# Tracing the interface between a minibinder and a DUF5071 protein

The starting design was a 69-residue minibinder that laid two helices and an N-terminal loop against its target, a DUF5071 domain-containing protein from Candidatus Faecousia sp.

Target sequence: MKEIDAIMGMLDWNNSAEEQAAGLAQAAQVENFQVFLQPCTEHYNKNVWDNCAKALAMRSDAELDACLENLLAWLRDMNWPGAFLILERLQAFQNSAALHRAIAGSLLCAQALGDEVWEENLRKLQNCENTIST

Starting binder sequence: NSGFMSDPEFYAYALEQLQSYVKFKGGLTREQKRRKVISFLTYYEAPYDDDLVDEFADKLEEYQDELNQ

Modelled complex:
């Protein structure tokens, strides 16, 4: 608890750049990096989401494979801190087949929820992944 | 600083995020850009007026033109 809470406190966007950078270096070492998926607790709020997205973006495709659905859920509102960092990370994802499967699953969820904005964002990402990017 | 960031840093951050949005969506009209600027700034409770929104829209149009080169 204290170790994760201490790292999250360093990631607060209102801290100095030096403290945020130190927090990111420590976050890179956290084995259970899923704690950085849009934390919403009594102690953490959107002020840590931008740095949490940076911490997730540093992880390998192999590590992120298991949480692709959670990363895609970050695109439900592109106003959210970190949303474009996550989008750019997903656009760089090497395993195209795994990403397309996750996008297809998330599209079904967005349609079931009637979440038109999320559906539009997912379809736009899907179109980008169907073209050769430079 | 009463929230997310100091005001100058926030507006720089906002411009970067809005540029990313324009790049991602593509083909946005000026009116769509203006609406997104208002939506973003309203979400973060950042003050704005018509001049600021137009300044942002101008920068977003310039950015979109650079992307199309």
């Amino acid at each position: 608890m204290k170790e994760i809470d201490a790292i999250m406190g360093m990631l607060d966007w209102n801290n100095s750049a030096e403290e945020q950078a130190a927090g990111l270096a420590q976050a890179a070492q956290v084995e259970n990096f899923q704690v950085f998926l849009q934390p919403c607790t009594e102690h953490y709020n959107k002020n840590v989401w931008d740095n949490c997205a940076k911490a997730l973006a540093m992880r390998s495709d192999a590590e992120l494979d298991a949480c692709l659905e959670n990363l895609l859920a970050w695109l439900r509102d592109m106003n959210w801190p970190g949303a474009f960092l996550i989008l750019e990370r997903l656009q760089a994802f090497q395993n195209s087949a795994a990403l397309h499967r996750a996008i297809a699953g998330s599209l079904l969820c967005a349609q079931a929820l009637g979440d038109e904005v999320w559906e539009e964002n997912l379809r736009k990402l899907q179109n980008c992944e169907n073209t050769i990017s430079t | 600083n009463s929230g997310f960031m100091s005001d100058p840093e926030f507006y720089a951050y906002a411009l970067e995020q809005l540029q990313s949005y324009v790049k991602f969506k593509g083909g946005l009209t000026r009116e769509q850009k203006r609406r997104k600027v208002i939506s973003f700034l309203t979400y973060y409770e950042a003050p704005y007026d018509d001049d600021l929104v137009d300044e942002f829209a101008d920068k977003l149009e310039e950015y979109q033109d650079e992307l199309n080169q």

All structures here were modeled, so every effect on binding is a prediction rather than a measurement.

Binder F4, M5 and Y13 gathered around target W13. Along helix 1, binder S20 and Y21 met target F84, while binder F24 and K25 reached the target helix bearing K124. From helix 2, binder K36, F40, Y43 and Y44 surrounded target loop residue N79. Each trial mutated the baseline, meaning the best binder so far.

## Trial 1: F4M/K25F/K33M

Binder F4 rested against target W13 and N47, and binder K33 had no lasting contact. Binder K25 formed a salt bridge with target E120, a hydrogen bond with N121 and a backbone hydrogen bond with K124.

The mutations brought a large predicted gain and entered the baseline. Binder F25 lay against target E120 and K124, keeping the backbone bond, while binder F24 left target N121. Binder M4 only grazed the target, and M33 stayed clear. The phenyl ring may have suited the aliphatic stems of those charged target side chains, but no mutation was tested alone.

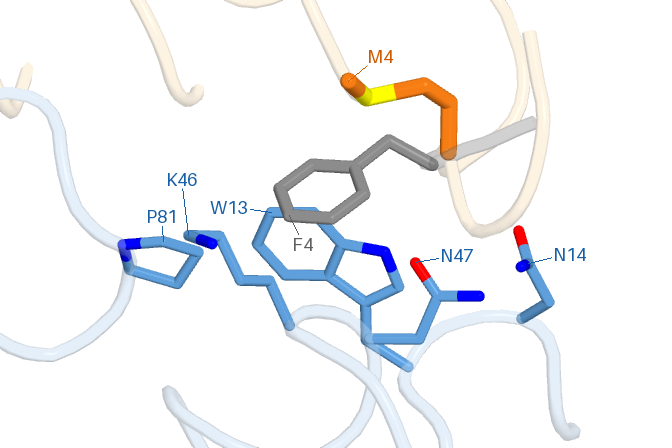
F4M near target W13, N14 and N47, with the old side chain gray, the new one orange and target residues blue. Dashes in these pictures mark polar contacts in a single prediction; the text goes by what most predictions agree on, which may be fewer bonds.

## Trial 2: Q17M/F24L/F40Y

Binder Q17 brushed target F84, binder F24 nestled against target L87, K124 and L125, and binder F40 touched target N79. A large predicted loss followed, and the variant could not be placed reliably. Leucine may have covered the hydrophobic patch less fully than phenylalanine.

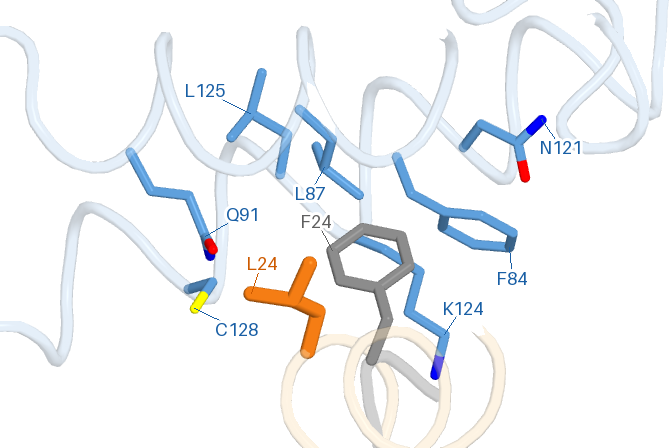
F24L beside target L87, K124 and L125.

## Trial 3: Y21N/F24T/S39E

On helix 1, binder Y21 met target F84 and binder F24 covered the target's L87 patch. Binder S39 skimmed target N79. The predicted loss was large, with no dependable binding geometry. Exchanging two rings for small polar groups probably removed useful nonpolar surface.

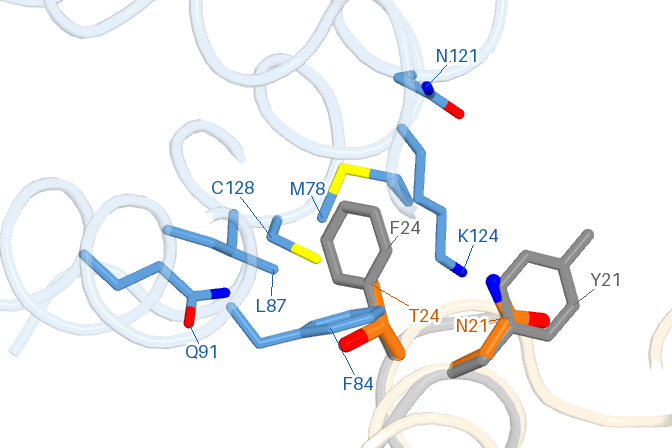
F24T and Y21N overlaid on the baseline pose, near target F84, L87 and K124.

## Trial 4: Y21F/Y44S

Binder Y21 leaned on target F84, while binder Y44 contacted target W13, N79 and P81 and hydrogen-bonded to the N79 backbone. This pair produced a large predicted loss and an uncertain pose. Y44S seemed the likelier cause, since serine has neither tyrosine's ring nor its reach.

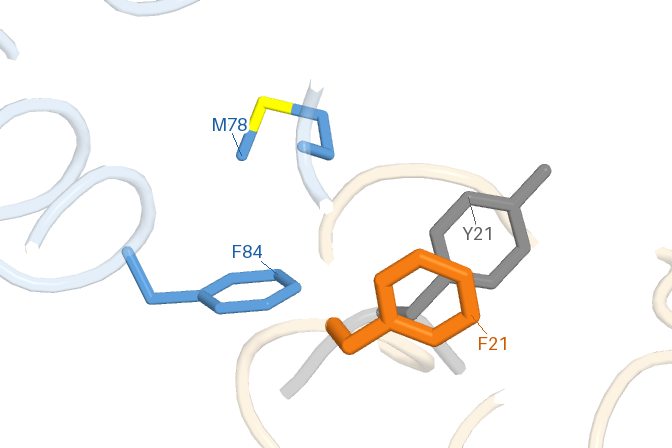
Y21F beside target M78 and F84.

## Trial 5: F24V/K36G

Binder F24 sat against target L87, K124 and L125, and binder K36 hydrogen-bonded to target N79. The result was a large predicted loss, without a trustworthy placement. Both mutations shortened a contacting side chain, and both may have weakened their helices, which valine and glycine support poorly.

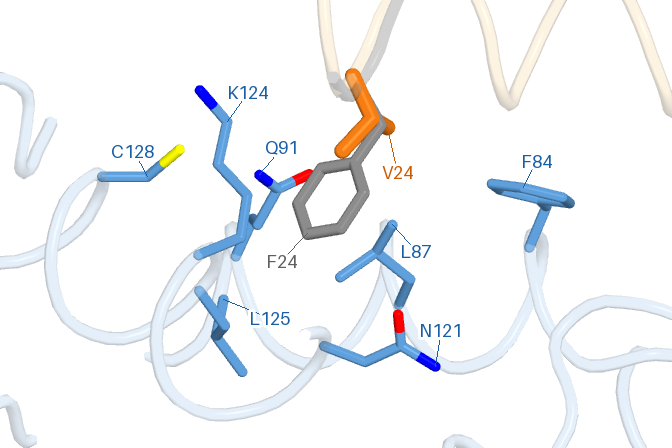
F24V overlaid on the baseline pose, near target L87, K124 and L125.

## Trial 6: Y13L/F24K

Binder Y13 touched target W13, and farther along helix 1, F24 touched the target's L87 patch. Replacing them gave a large predicted loss and left the interface unresolved. A charge beside leucines could be costly, as could removing an aromatic partner from tryptophan.

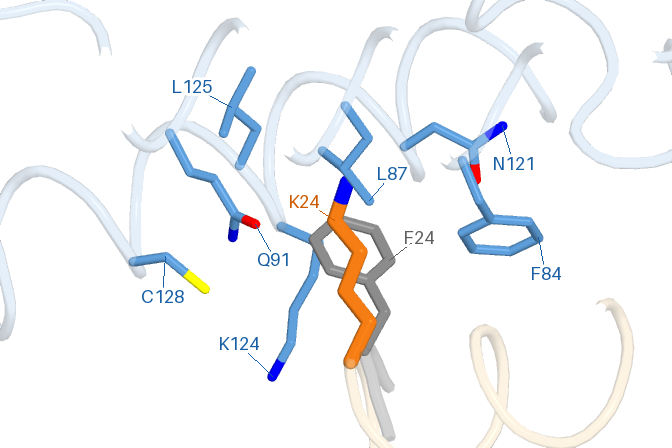
F24K overlaid on the baseline pose, among target L87, K124 and L125.

## Trial 7: S20K/F25N/F40L

Binder S20 contacted target F84, binder F25 lay along target E120 and K124, and binder F40 met target N79. The variant suffered a large predicted loss.

Binder K20 added a salt bridge to target E88, binder Y13 gained a hydrogen bond to target D50, and binder L40 still reached target N79. However, binder N25 held only a hydrogen bond to target K124, and binder M5 and F24 lost target W13 and L125, respectively. The new polar links, which compete with water, apparently could not repay the lost packing.

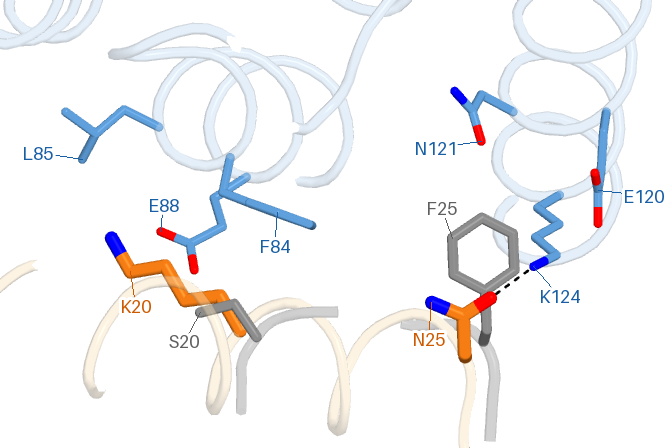
S20K and F25N with target F84, E88, E120 and K124.

## Trial 8: F25Y/S39A/Y43H

Binder F25 adjoined target E120 and K124, and binder S39 lightly touched target N79. Binder Y43 rested on target N79 and W80, hydrogen-bonding to the latter. Although the substitutions were modest, the predicted loss was large and the pose unreliable. Histidine's shorter reach or the added hydroxyl at binder position 25 may have contributed.

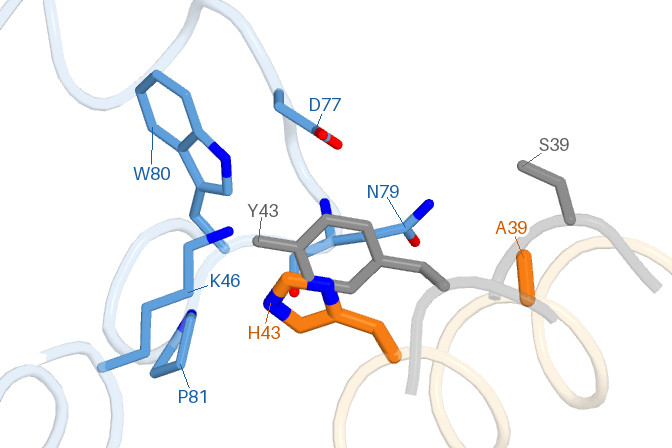
Y43H and S39A near target K46, N79 and W80.

## Trial 9: M4W/F40S

Binder M4 grazed target W13, N14 and N47, while binder F40 contacted target N79. These mutations led to a large predicted loss.

Binder W4 lay against target W13, Q20 and D50 and made a backbone-to-backbone hydrogen bond with W13. Binder S40 scarcely reached target N79, binder Y13 traded target W13 for D50, and binder F25 lost target E120 and its backbone bond to K124. The bulky indole may have won local contacts by shifting the rest of the binder.

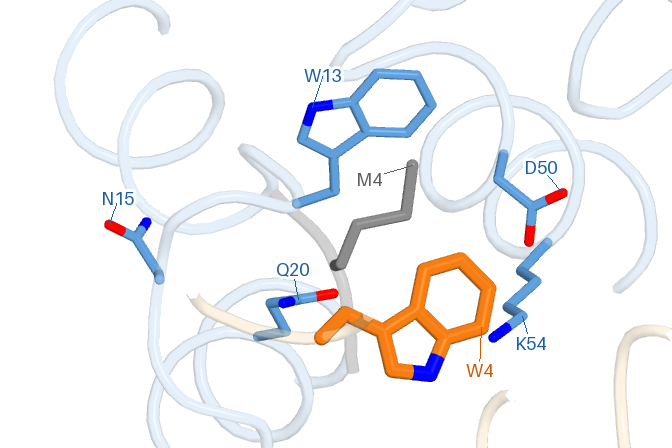
M4W near target W13, Q20 and D50, with the old binder overlaid on the new pose.

## Trial 10: S2P/Y13N/Y44F

Binder S2 brushed target N47. Binder Y13 and Y44 both touched target W13, and Y44 also bonded to the target's N79 backbone. A large predicted loss resulted, with no credible arrangement. Phenylalanine lacks tyrosine's hydrogen-bonding hydroxyl, but losing the ring at binder position 13 could have mattered as much.

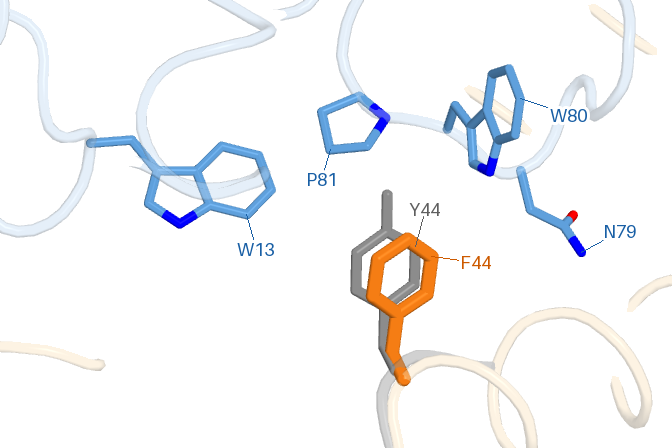
Y44F overlaid on the baseline pose, beside target W13, N79 and P81.

## Trial 11: Y13H/F25R/Y43K

Binder Y13 met target W13, binder F25 met target E120 and K124, and binder Y43 met target N79 and W80. The outcome was a large predicted loss, and the binder's position became doubtful. More polar side chains probably weakened packing across these separate sites.

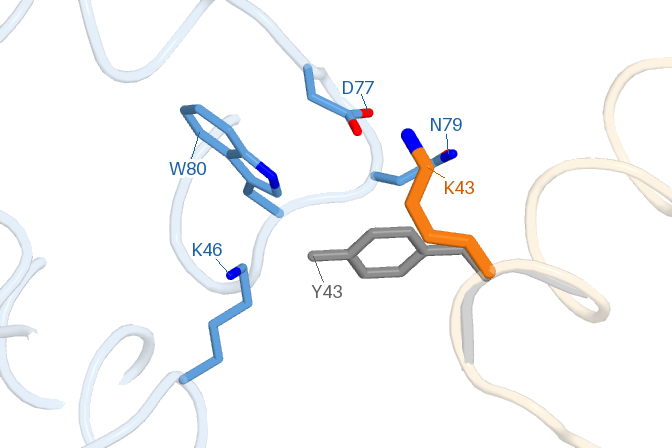
Y43K overlaid on the baseline pose, near target K46, N79 and W80.

## Trial 12: M4Q/F24H/S39L

Binder M4 and S39 made only glancing contacts, whereas F24 was seated on the target's L87 patch. Changing them caused a large predicted loss, with no firm pose. Histidine preserved a ring at binder position 24 but may have been too polar there.

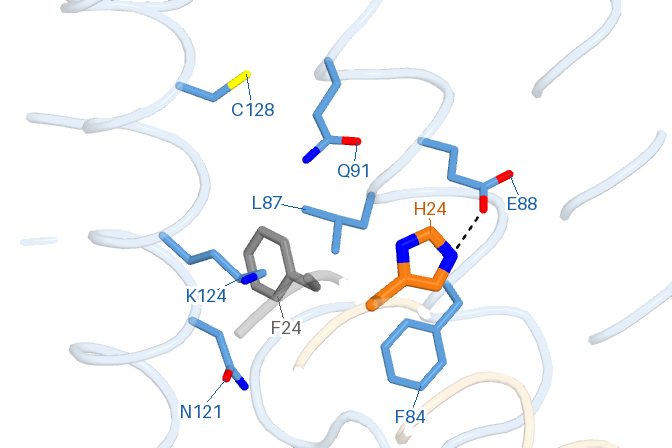
F24H among target F84, L87 and K124.

## Trial 13: Y13R/Y43F

Binder Y13 rested against target W13, and binder Y43 hydrogen-bonded to target W80. The predicted loss was large, and new contacts could not be assigned. Arginine may have matched the target's indole poorly, though its effect could not be separated from removing binder Y43's hydroxyl.

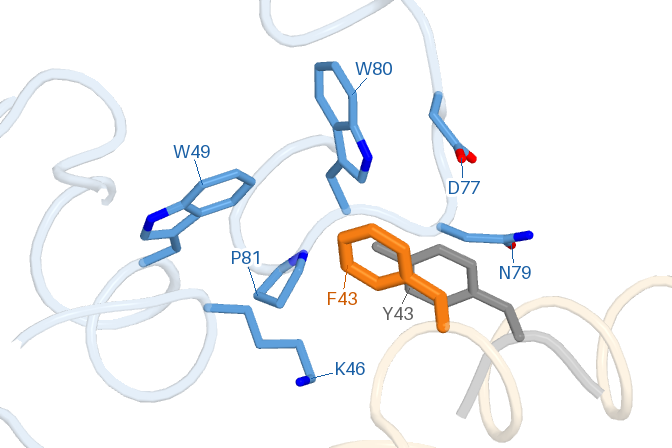
Y43F beside target K46, N79 and W80.

## Trial 14: G3S/F24V

In the binder's loop, G3 made a backbone hydrogen bond to target W13, while binder F24 spanned target L87, K124 and L125. Together the mutations incurred a large predicted loss and left the placement unclear. As in trial 5, valine was plausibly too short for this patch.

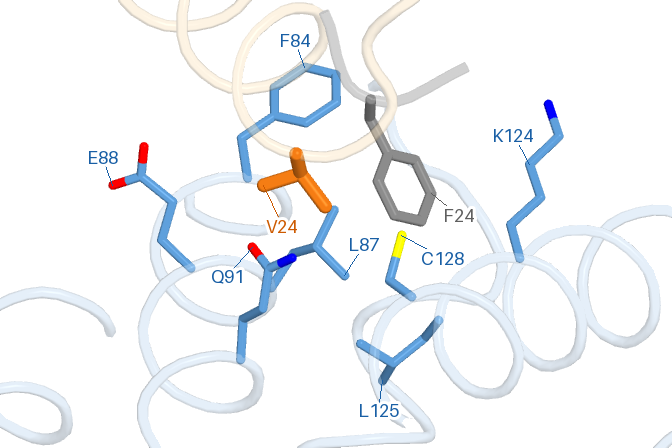
F24V facing target L87, K124 and L125.

## Trial 15: Y13A/Y21L

Binder Y13 and Y21 lay against the rings of target W13 and F84, respectively. The variant showed a large predicted loss, with no well-defined pose. Removing both aromatic pairings may have loosened helix 1 from the target.

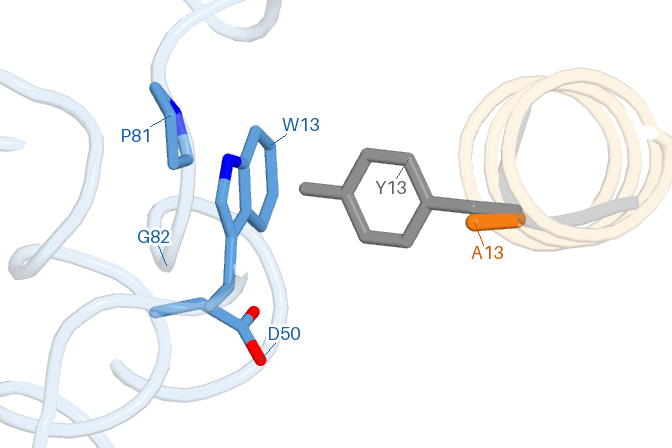
Y13A overlaid on the baseline pose, near target W13, D50 and P81.

## Trial 16: G3S/K36R

Binder G3 had a backbone hydrogen bond to target W13, and binder K36 bonded to target N79. This pair yielded a clear predicted gain and was carried into the baseline.

Binder R36 kept a hydrogen bond to target N79 and added one to the M78 backbone, while binder S3 merely brushed target N14. Binder F40 left target N79, and binder Y43 lost its bond to target W80. Arginine's branched hydrogen-bond donors plausibly suited this target loop, although serine's contribution was not isolated.

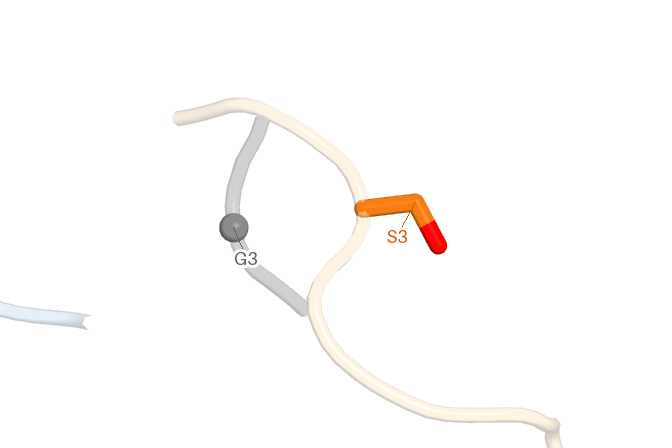
G3S, with the old binder overlaid on the new pose and no target residue near enough to draw.

## Trial 17: S3P/Y21R/F24T

Binder S3 skimmed target N14, binder Y21 touched target F84, and binder F24 covered the target's L87 patch. Against the updated baseline, the predicted loss was large and the geometry uncertain. As in trial 3, stripping two rings from helix 1 was a likely cause.

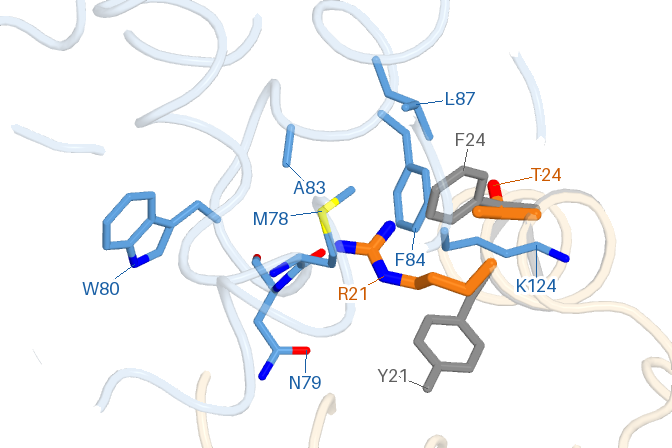
F24T and Y21R overlaid on the baseline pose, near target M78, F84 and L87.

## Trial 18: S3N/M4F/Y21T

Binder S3 grazed target N14, and binder Y21 met target F84. Binder M4 now rested on target W13 and N47, with a backbone hydrogen bond to N14. A clear predicted loss followed, smaller than the earlier ones.

Binder N3 found no lasting partner, binder F4 retained only target W13, and binder T21 hardly reached target F84. Binder S39 gained a hydrogen bond to target N79, but binder R36 lost its bonds to target M78 and N79. Thinner packing and that distant disruption may both have contributed.

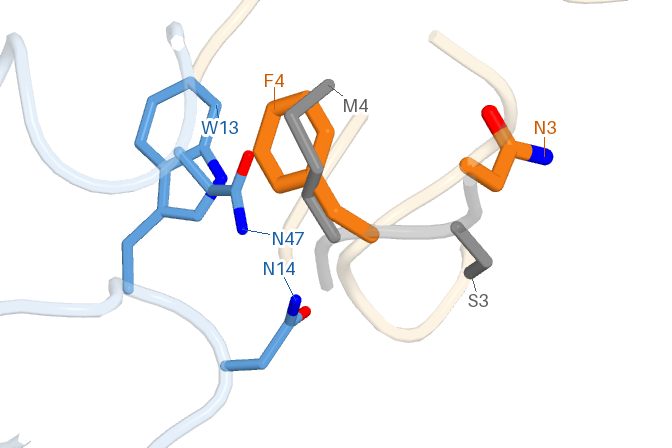
M4F and S3N near target W13, N14 and N47.

## What the target wants from a binder

The best design came from trial 16 and carried G3S/F4M/K25F/K33M/K36R. It had a confidently modeled interface and a large predicted gain over the start.

Final binder sequence: NSSMMSDPEFYAYALEQLQSYVKFFGGLTREQMRRRVISFLTYYEAPYDDDLVDEFADKLEEYQDELNQ

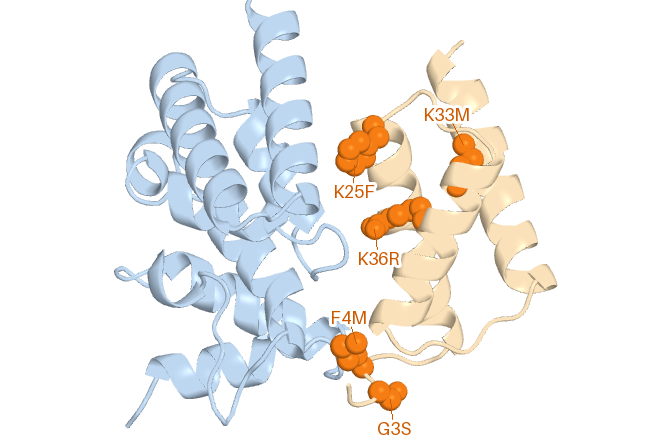
The whole final complex, with the target pale blue, the binder pale orange and side chains that differ from the start as orange spheres.

The predictions favored an aromatic face on binder helix 1: tyrosine at 13 against target W13, tyrosine at 21 against target F84, phenylalanine at 24 across target L87, K124 and L125, and phenylalanine at 25 along target K124. In the binder's loop, they favored flexible methionines at 4 and 5, which touched target W13 and made backbone hydrogen bonds to N14.

On binder helix 2, they favored long hydrogen-bond donors, R36 and Y44, to reach the backbone of target M78 and N79, with binder Y43's ring against target K46, N79 and W80.

The predictions argued against shrinking these rings, replacing them with charged groups, or adding loop bulk or polar contacts at the expense of existing packing. Every variant lacking binder F24 showed a large predicted loss. Because mutations always came in groups, however, each single-position preference remained an inference.